# Designing a nanobody against SarZ

The target was the HTH-type transcriptional regulator SarZ.

Target sequence: MEKNIGRLVKKASNQLGREFDQFAKPYDLTGTQMSIIDFLSHDWKEEYFQQDIEKEFNIQRSTTTVLLQRMEKKELIYRQVSQKDARQKSVHLTQKAQDLVAECRSYFQLQEKELEERFSEDEIAIFEKILDYYVKKK

Starting nanobody (each chain is numbered sequentially as shown): QLQLVESGGGLVQAGGSLRLSCTASGSTDSMGWFRQGPGKEREFVAVIFRSLGTTYYVDSVKGRFTISRDNAKNTLYLQMNSLKSEDTAVYYCAALVITRDETKWYWGKGTRVTVSS

Here is the predicted structure of the unmutated complex.
Amino acid sequence: MEKNIGRLVKKASNQLGREFDQFAKPYDLTGTQMSIIDFLSHDWKEEYFQQDIEKEFNIQRSTTTVLLQRMEKKELIYRQVSQKDARQKSVHLTQKAQDLVAECRSYFQLQEKELEERFSEDEIAIFEKILDYYVKKK
Amino acid sequence: QLQLVESGGGLVQAGGSLRLSCTASGSTDSMGWFRQGPGKEREFVAVIFRSLGTTYYVDSVKGRFTISRDNAKNTLYLQMNSLKSEDTAVYYCAALVITRDETKWYWGKGTRVTVSS
């Protein structure tokens, strides 16, 4: 069978997306909303902005704007003018979303743990390098 | 450091039932079971999530296994019914603890389940 790694990556992404949506549905979330809640719940930065989400998920600004508007409407996030840069609004989790952080993070940590139980650190590192190539090729 | 102690493993005939227990020494966020059969990779079995008590199972055990917990006793259970030879494994209790600084898995030492024909 002729190899098409790019098609395989797309196929795997589609499968993960369906699994994320399925898990998220009882919480009245999409898989993407679950992923953004998990991302924003980390203490990697003092403040998060829309561009951090664009970069992390490799999605277009217009798409990200719509996603955040929907999350705002669902009362999962709020935005406020940053004290450090008045030209930007920081994105924050509401208490409603904070109450879901443990669930969201637990789900993704389970996925990571299942991967680690099946593959070596070296195999995972190689996989990450290949995926990074696809993300950054231009 | 969080300690997890499993019990309830043993030898059982195919079609039989067994109940595993796991007692945690402190608070946890999510708790679950993994298993490793002879010559196989360790695999996820079941998890119970903290907030809503949502449960999630690997397909091969759905309808036969039930995960539950008793928060007053800090104890996780796995009720295993209609056991099959392919359920033979060491069963590991796992707990996820989420703090401000880190997210960490804790593991028990495992309890052996053998399903004979």

All structures and binding outcomes here are computer predictions rather than measurements.

1. The substitution S51→L, in the nanobody's CDR2 loop, greatly increased predicted affinity over the starting sequence. Serine had rested against target E103 and made a backbone hydrogen bond to it. Leucine kept both interactions and also reached target Y27. Covering that aromatic ring with a nonpolar side chain probably outweighed the loss of a hydrogen bond from binder T54 to the same tyrosine. This variant became the parent sequence.

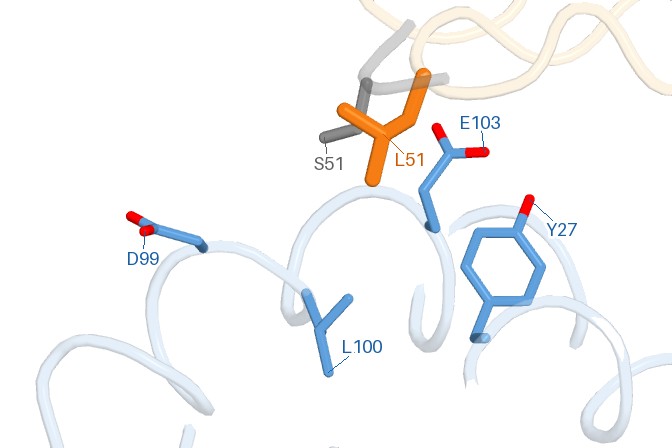
S51→L beside target Y27, D99, L100 and E103, with the old side chain in gray, the new one in orange and target residues in blue. These views use one predicted model apiece and draw its polar contacts as dashes; only those that persist from model to model count as bonds in the text.

2. Combining L51→R with the CDR3 substitutions D101→H and W105→T gave a variant predicted to bind far worse, and the parent sequence stayed. It could not be placed reliably on SarZ, so its contacts were unknown. Previously, L51 had lain against target Y27 and E103, W105 had covered target Q109, L110 and K113, and D101 had sat near the like-charged target D43. Losing two hydrophobic side chains was a plausible cause, though no single substitution could be blamed.

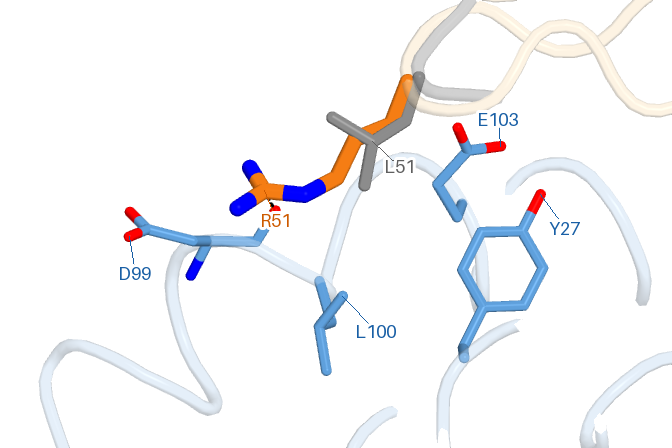
L51→R with target Y27, D99, L100 and E103.

3. R50→S, in CDR2, left predicted affinity about the same. Serine retained arginine's backbone hydrogen bond to target E103 and added one through its side chain. Binder L52 and T54 also gained hydrogen bonds, to target E103 and Y27 respectively. Such bonds may bring little net benefit when they merely replace bonds to water. The parent sequence kept R50.

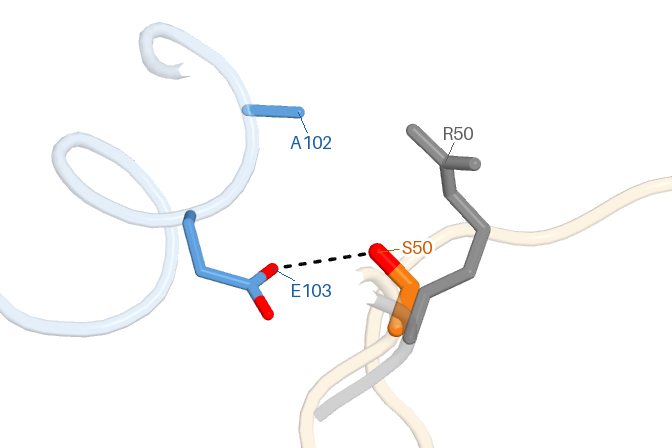
R50→S near target A102 and E103.

4. With D29→T in CDR1, predicted affinity decreased. Aspartate had only grazed target A102 and S106, whereas threonine settled against A102. Binder T54 regained its hydrogen bond to target Y27, but binder W105 lost contact with target Q109. These small shifts did not clearly explain the decline, and the substitution was dropped.

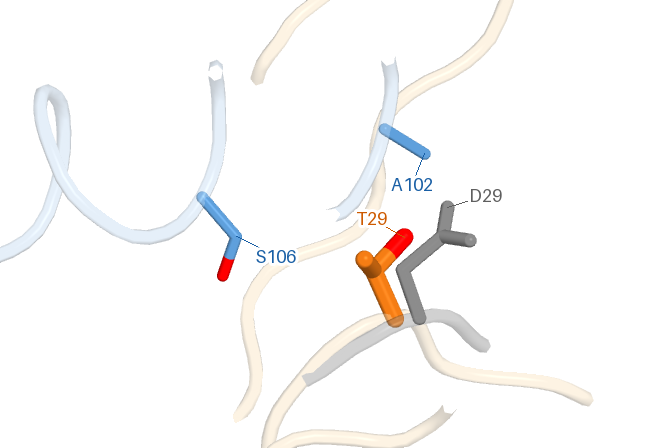
D29→T alongside target A102 and S106.

5. Y56→W, on the strand following CDR2, made no appreciable difference to predicted binding. Tryptophan leaned on target F23 just as tyrosine had, and the hydrogen bond between binder T54 and target Y27 reappeared. The larger ring found no additional partner, which may be why it offered no advantage. Y56 stayed.

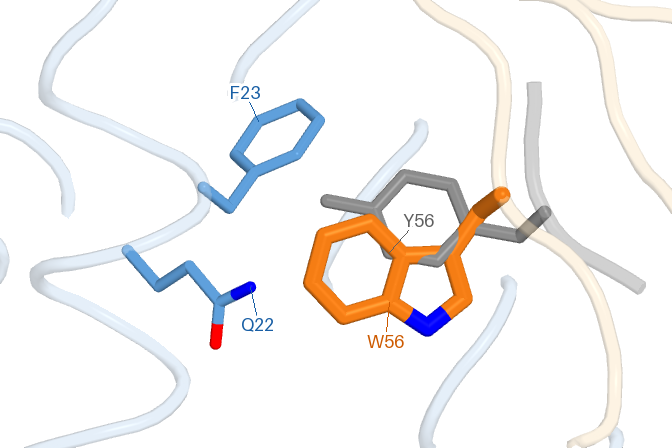
Y56→W next to target Q22 and F23.

6. The Y56→F variant was predicted to bind about as well as the parent sequence. Phenylalanine preserved the contact with target F23 and added one with target Y107. With three aromatic residues performing alike, the position appeared indifferent to both the tyrosine hydroxyl and the exact ring size. The substitution was not carried forward.

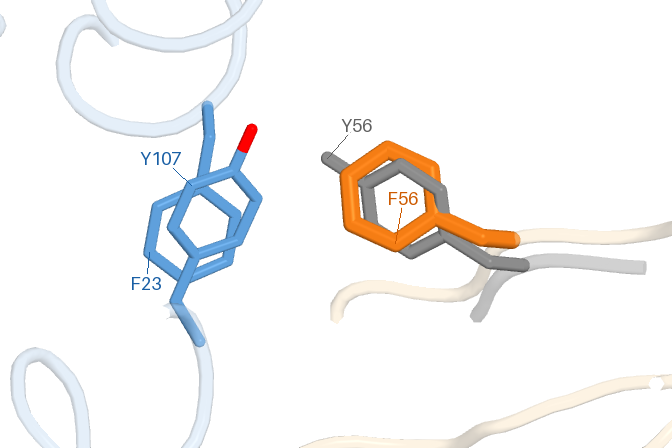
Y56→F with target F23 and Y107.

7. In CDR3, T103→F was predicted to impair binding. Threonine had touched target R105 and Q109 and formed a hydrogen bond to the arginine. Phenylalanine kept only the Q109 contact. A new backbone hydrogen bond from binder R100 to target R105 apparently did not compensate, suggesting that this site preferred a polar partner for the arginine. The parent sequence was unchanged.

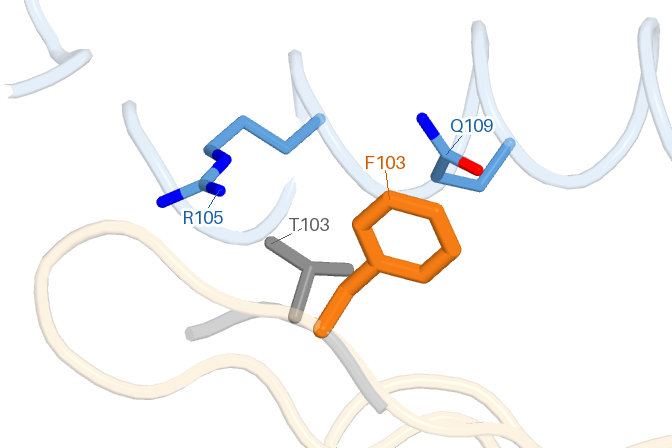
T103→F beside target R105 and Q109.

8. L51→G decreased predicted affinity, so leucine was retained. Glycine still made the backbone hydrogen bond to target E103 but had no side chain to lay against that residue or target Y27. Nearby, binder V47 parted from target L110, binder L52 parted from target P26, and binder R50 lost its bond to target E103. New hydrogen bonds from binder L52 and T54 seemed a poor exchange for this much nonpolar contact.

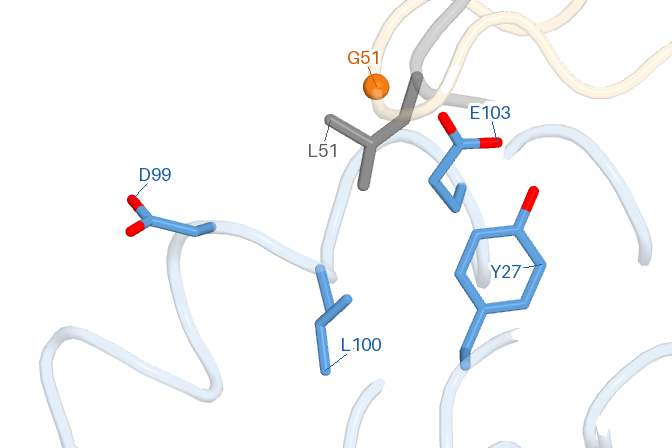
L51→G among target Y27, D99, L100 and E103.

9. T103→D was predicted to improve binding. Where threonine had offered target R105 a hydrogen bond, aspartate formed a salt bridge, and it also hydrogen-bonded to target Q109 while staying in contact with it. Binder T99 gained a backbone hydrogen bond to the same arginine. Pairing opposite charges likely more than repaid two lost contacts, those of binder I98 with target S106 and binder W105 with target Q109. The parent sequence now carried L51 and D103.

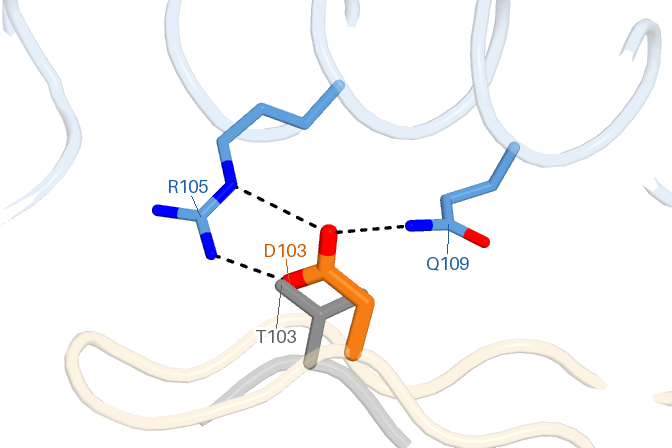
T103→D with target R105 and Q109.

10. Together, V47→S just before CDR2, L51→N and D101→R sharply decreased predicted affinity. Valine had sat against target L110, which serine hardly reached. Asparagine held on to target E103 and bonded to the backbone of target D99, but gave up leucine's contact with target Y27. Arginine only brushed target D43, from a position that had no stable partner in the parent sequence. Making two hydrophobic contact residues polar was the likeliest cost, although the effects could not be separated. None of the three was kept.

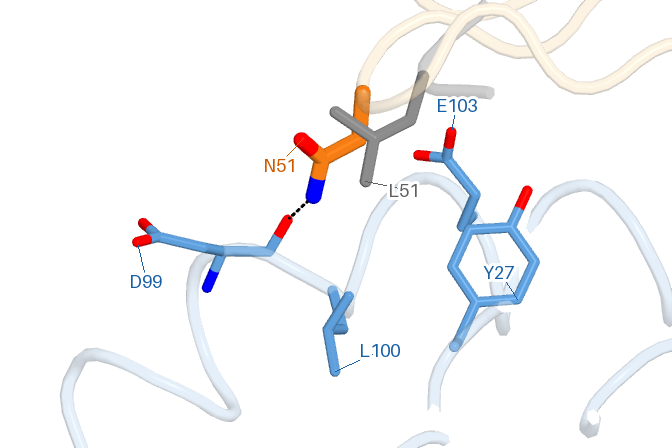
L51→N near target Y27, D99, L100 and E103.

11. A variant carrying S30→T in CDR1, with R50→K and T54→L in CDR2, was predicted to bind better. T30 formed a hydrogen bond to target S106, which serine had scarcely touched in the parent sequence. K50 preserved the backbone bond to target E103, and L54 exchanged threonine's contact with target F23 for contacts with target P26 and Y27. Binder F49 also came to rest against target E103. The new hydrogen bond and leucine's fit against two rings could each have helped, but neither was tested alone. All three substitutions joined the parent sequence.

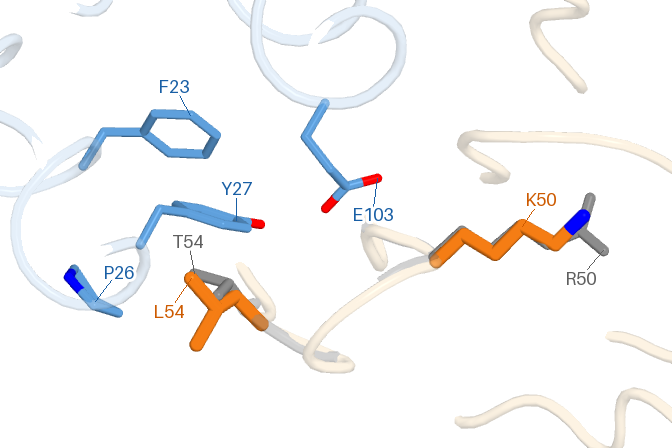
T54→L and R50→K with target F23, P26, Y27 and E103.

12. V47→F, together with L96→Y and D103→I in CDR3, was predicted to impair binding severely. Phenylalanine still met target L110, and tyrosine added target R105 to leucine's contacts with target S106 and Q109. Isoleucine, however, could make neither aspartate's salt bridge to R105 nor its hydrogen bond to Q109. In the framework, binder F34 and R42 lost their hold on target E117, including a second salt bridge. Lost charge pairs and added bulk may both have contributed, and the variant was discarded.

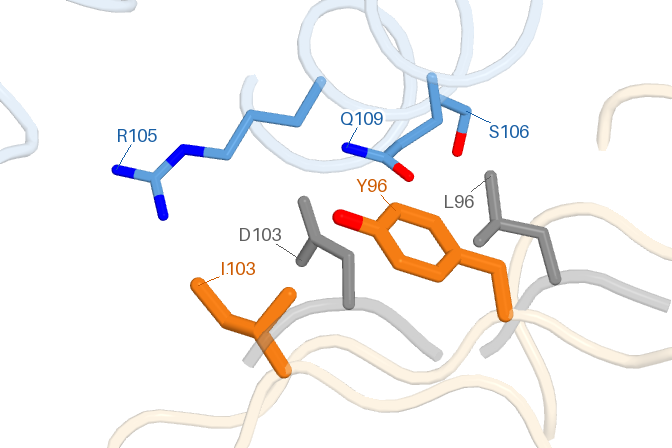
L96→Y and D103→I beside target R105, S106 and Q109.

13. With T30→S, L54→I and the CDR3 substitution I98→V, predicted affinity decreased. Serine lost threonine's hydrogen bond to target S106. Isoleucine kept leucine's contacts with target P26 and Y27 and added F23, while the shorter V98 still touched target A102 and R105. The missing hydrogen bond was the most visible loss, but a poorer fit at either aliphatic position was also possible. The parent sequence stood.

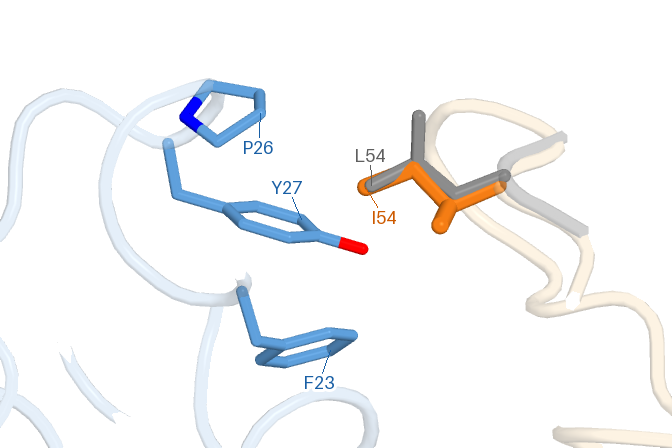
L54→I alongside target F23, P26 and Y27.

14. The single CDR2 substitution L52→V caused a large decrease in predicted affinity. Leucine had spanned target P26 and Y27, whereas valine, shorter and branched closer to the backbone, reached only Y27. Across the interface, binder R42 lost its salt bridge to target E117, while binder D29 and L54 picked up contacts with target A102 and F23 respectively. Leucine's reach may therefore have helped to seat the whole nanobody, and L52 was retained.

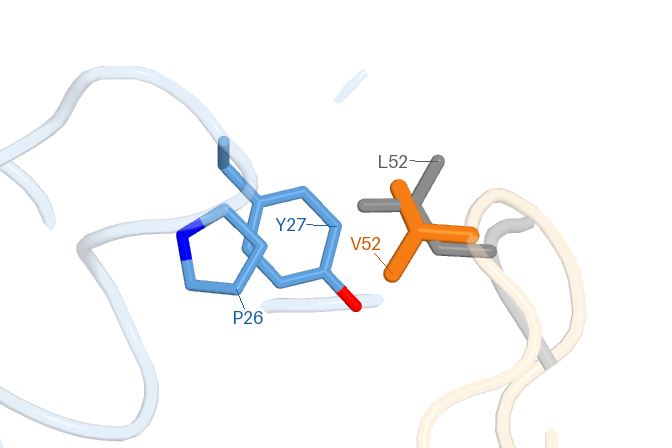
L52→V next to target P26 and Y27.

15. The combination of L51→S, L54→T and D103→E was predicted to bind much worse. The first two restored starting residues: S51 no longer reached target Y27, and T54 touched target F23 instead of P26 and Y27. The binder's new glutamate preserved the salt bridge to target R105 and the hydrogen bond to target Q109, although binder R100 lost a salt bridge to target D43. Given the first variant, removing L51 probably explained much of the decline, leaving glutamate's own effect uncertain. Nothing was carried forward.

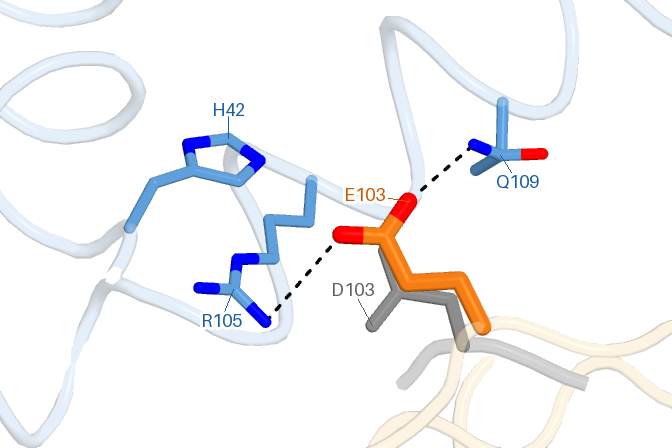
D103→E with target H42, R105 and Q109.

16. When L54→R, L96→W and D101→E were made together, predicted affinity decreased steeply. Arginine lay against target F23 and P26 and bonded to the F23 backbone, but lost leucine's contact with target Y27. Tryptophan added target R105 to the existing contacts with S106 and Q109. Glutamate no longer sat by the like-charged target D43, yet found no lasting partner. Meanwhile, binder F34 lost contact with target K113 and E117. As in variant 12, a bulky residue at binder position 96 coincided with lost framework contacts, hinting at crowding without proving it. The parent sequence was kept.

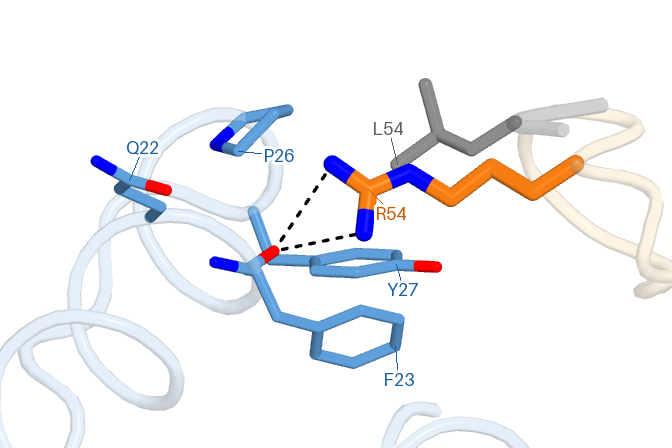
L54→R near target Q22, F23, P26 and Y27.

17. V47→I was predicted to impair binding and was not adopted. Isoleucine touched target L110 as valine had, but neighboring binder F44 lost its contacts with target L110 and E114. One extra carbon may have been enough to hold that framework ring away from the target helix.

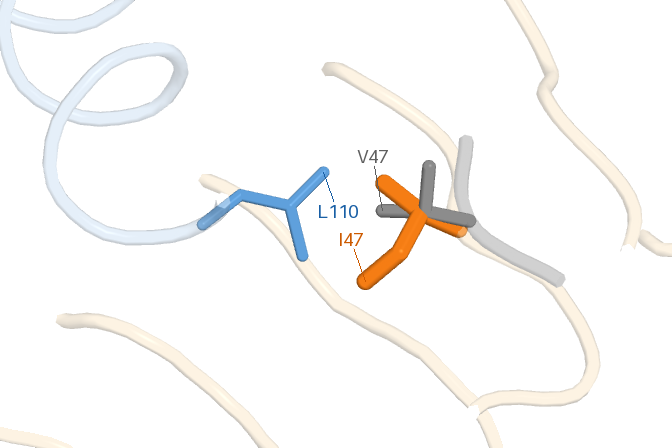
V47→I beside target L110.

The best design was variant 11, which carried S30→T, R50→K, S51→L, T54→L and T103→D relative to the start. It was predicted to bind far better than the starting nanobody, and its interface was modeled with confidence.

Final sequence: QLQLVESGGGLVQAGGSLRLSCTASGSTDTMGWFRQGPGKEREFVAVIFKLLGLTYYVDSVKGRFTISRDNAKNTLYLQMNSLKSEDTAVYYCAALVITRDEDKWYWGKGTRVTVSS

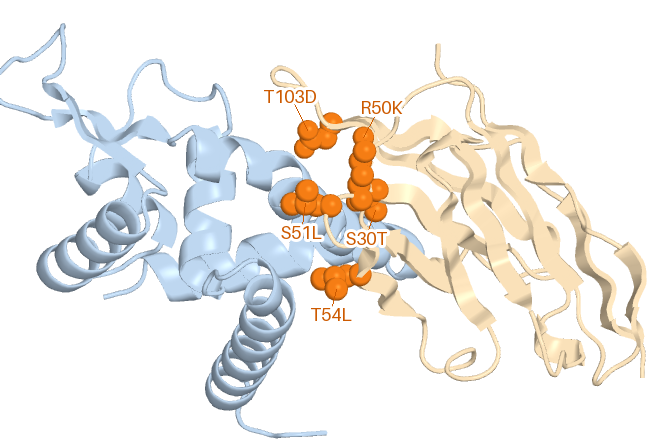
The final complex, with SarZ in pale blue, the nanobody in pale orange and side chains that differ from the start as orange spheres.

The predictions favored, above all, hydrophobic coverage of the target patch formed by F23, P26 and Y27. Leucines at binder positions 51 and 52 had the clearest support, since each was tested by single substitution. L54 joined them on that patch, though its benefit was seen only in combination. Binder F49 and Y56 supplied aromatic contacts with target F23, and position 56 accepted phenylalanine or tryptophan about equally well.

Along the target helix from D99 to E117, the predictions favored matched polar groups and a close fit. Aspartate suited binder position 103, opposite target R105 and Q109, and threonine at binder position 30 probably helped by bonding to target S106. Binder position 50 used its backbone and appeared tolerant of different side chains. Compact valine suited binder position 47, against target L110. Binder L96, I98, W105 and W107 covered more of this helix, with framework residues F34, R42 and F44 holding its far end, although none of these seven was varied alone.

The changes to avoid, by these predictions, were shortening the leucine at binder position 51 or 52, enlarging V47, and placing a hydrophobic residue at binder position 103. Polar replacements for the CDR2 leucines and large aromatics at binder position 96 also featured in combinations with much lower predicted affinity. Extra hydrogen bonds alone were no guarantee of improvement, especially when they came at the expense of nonpolar contact.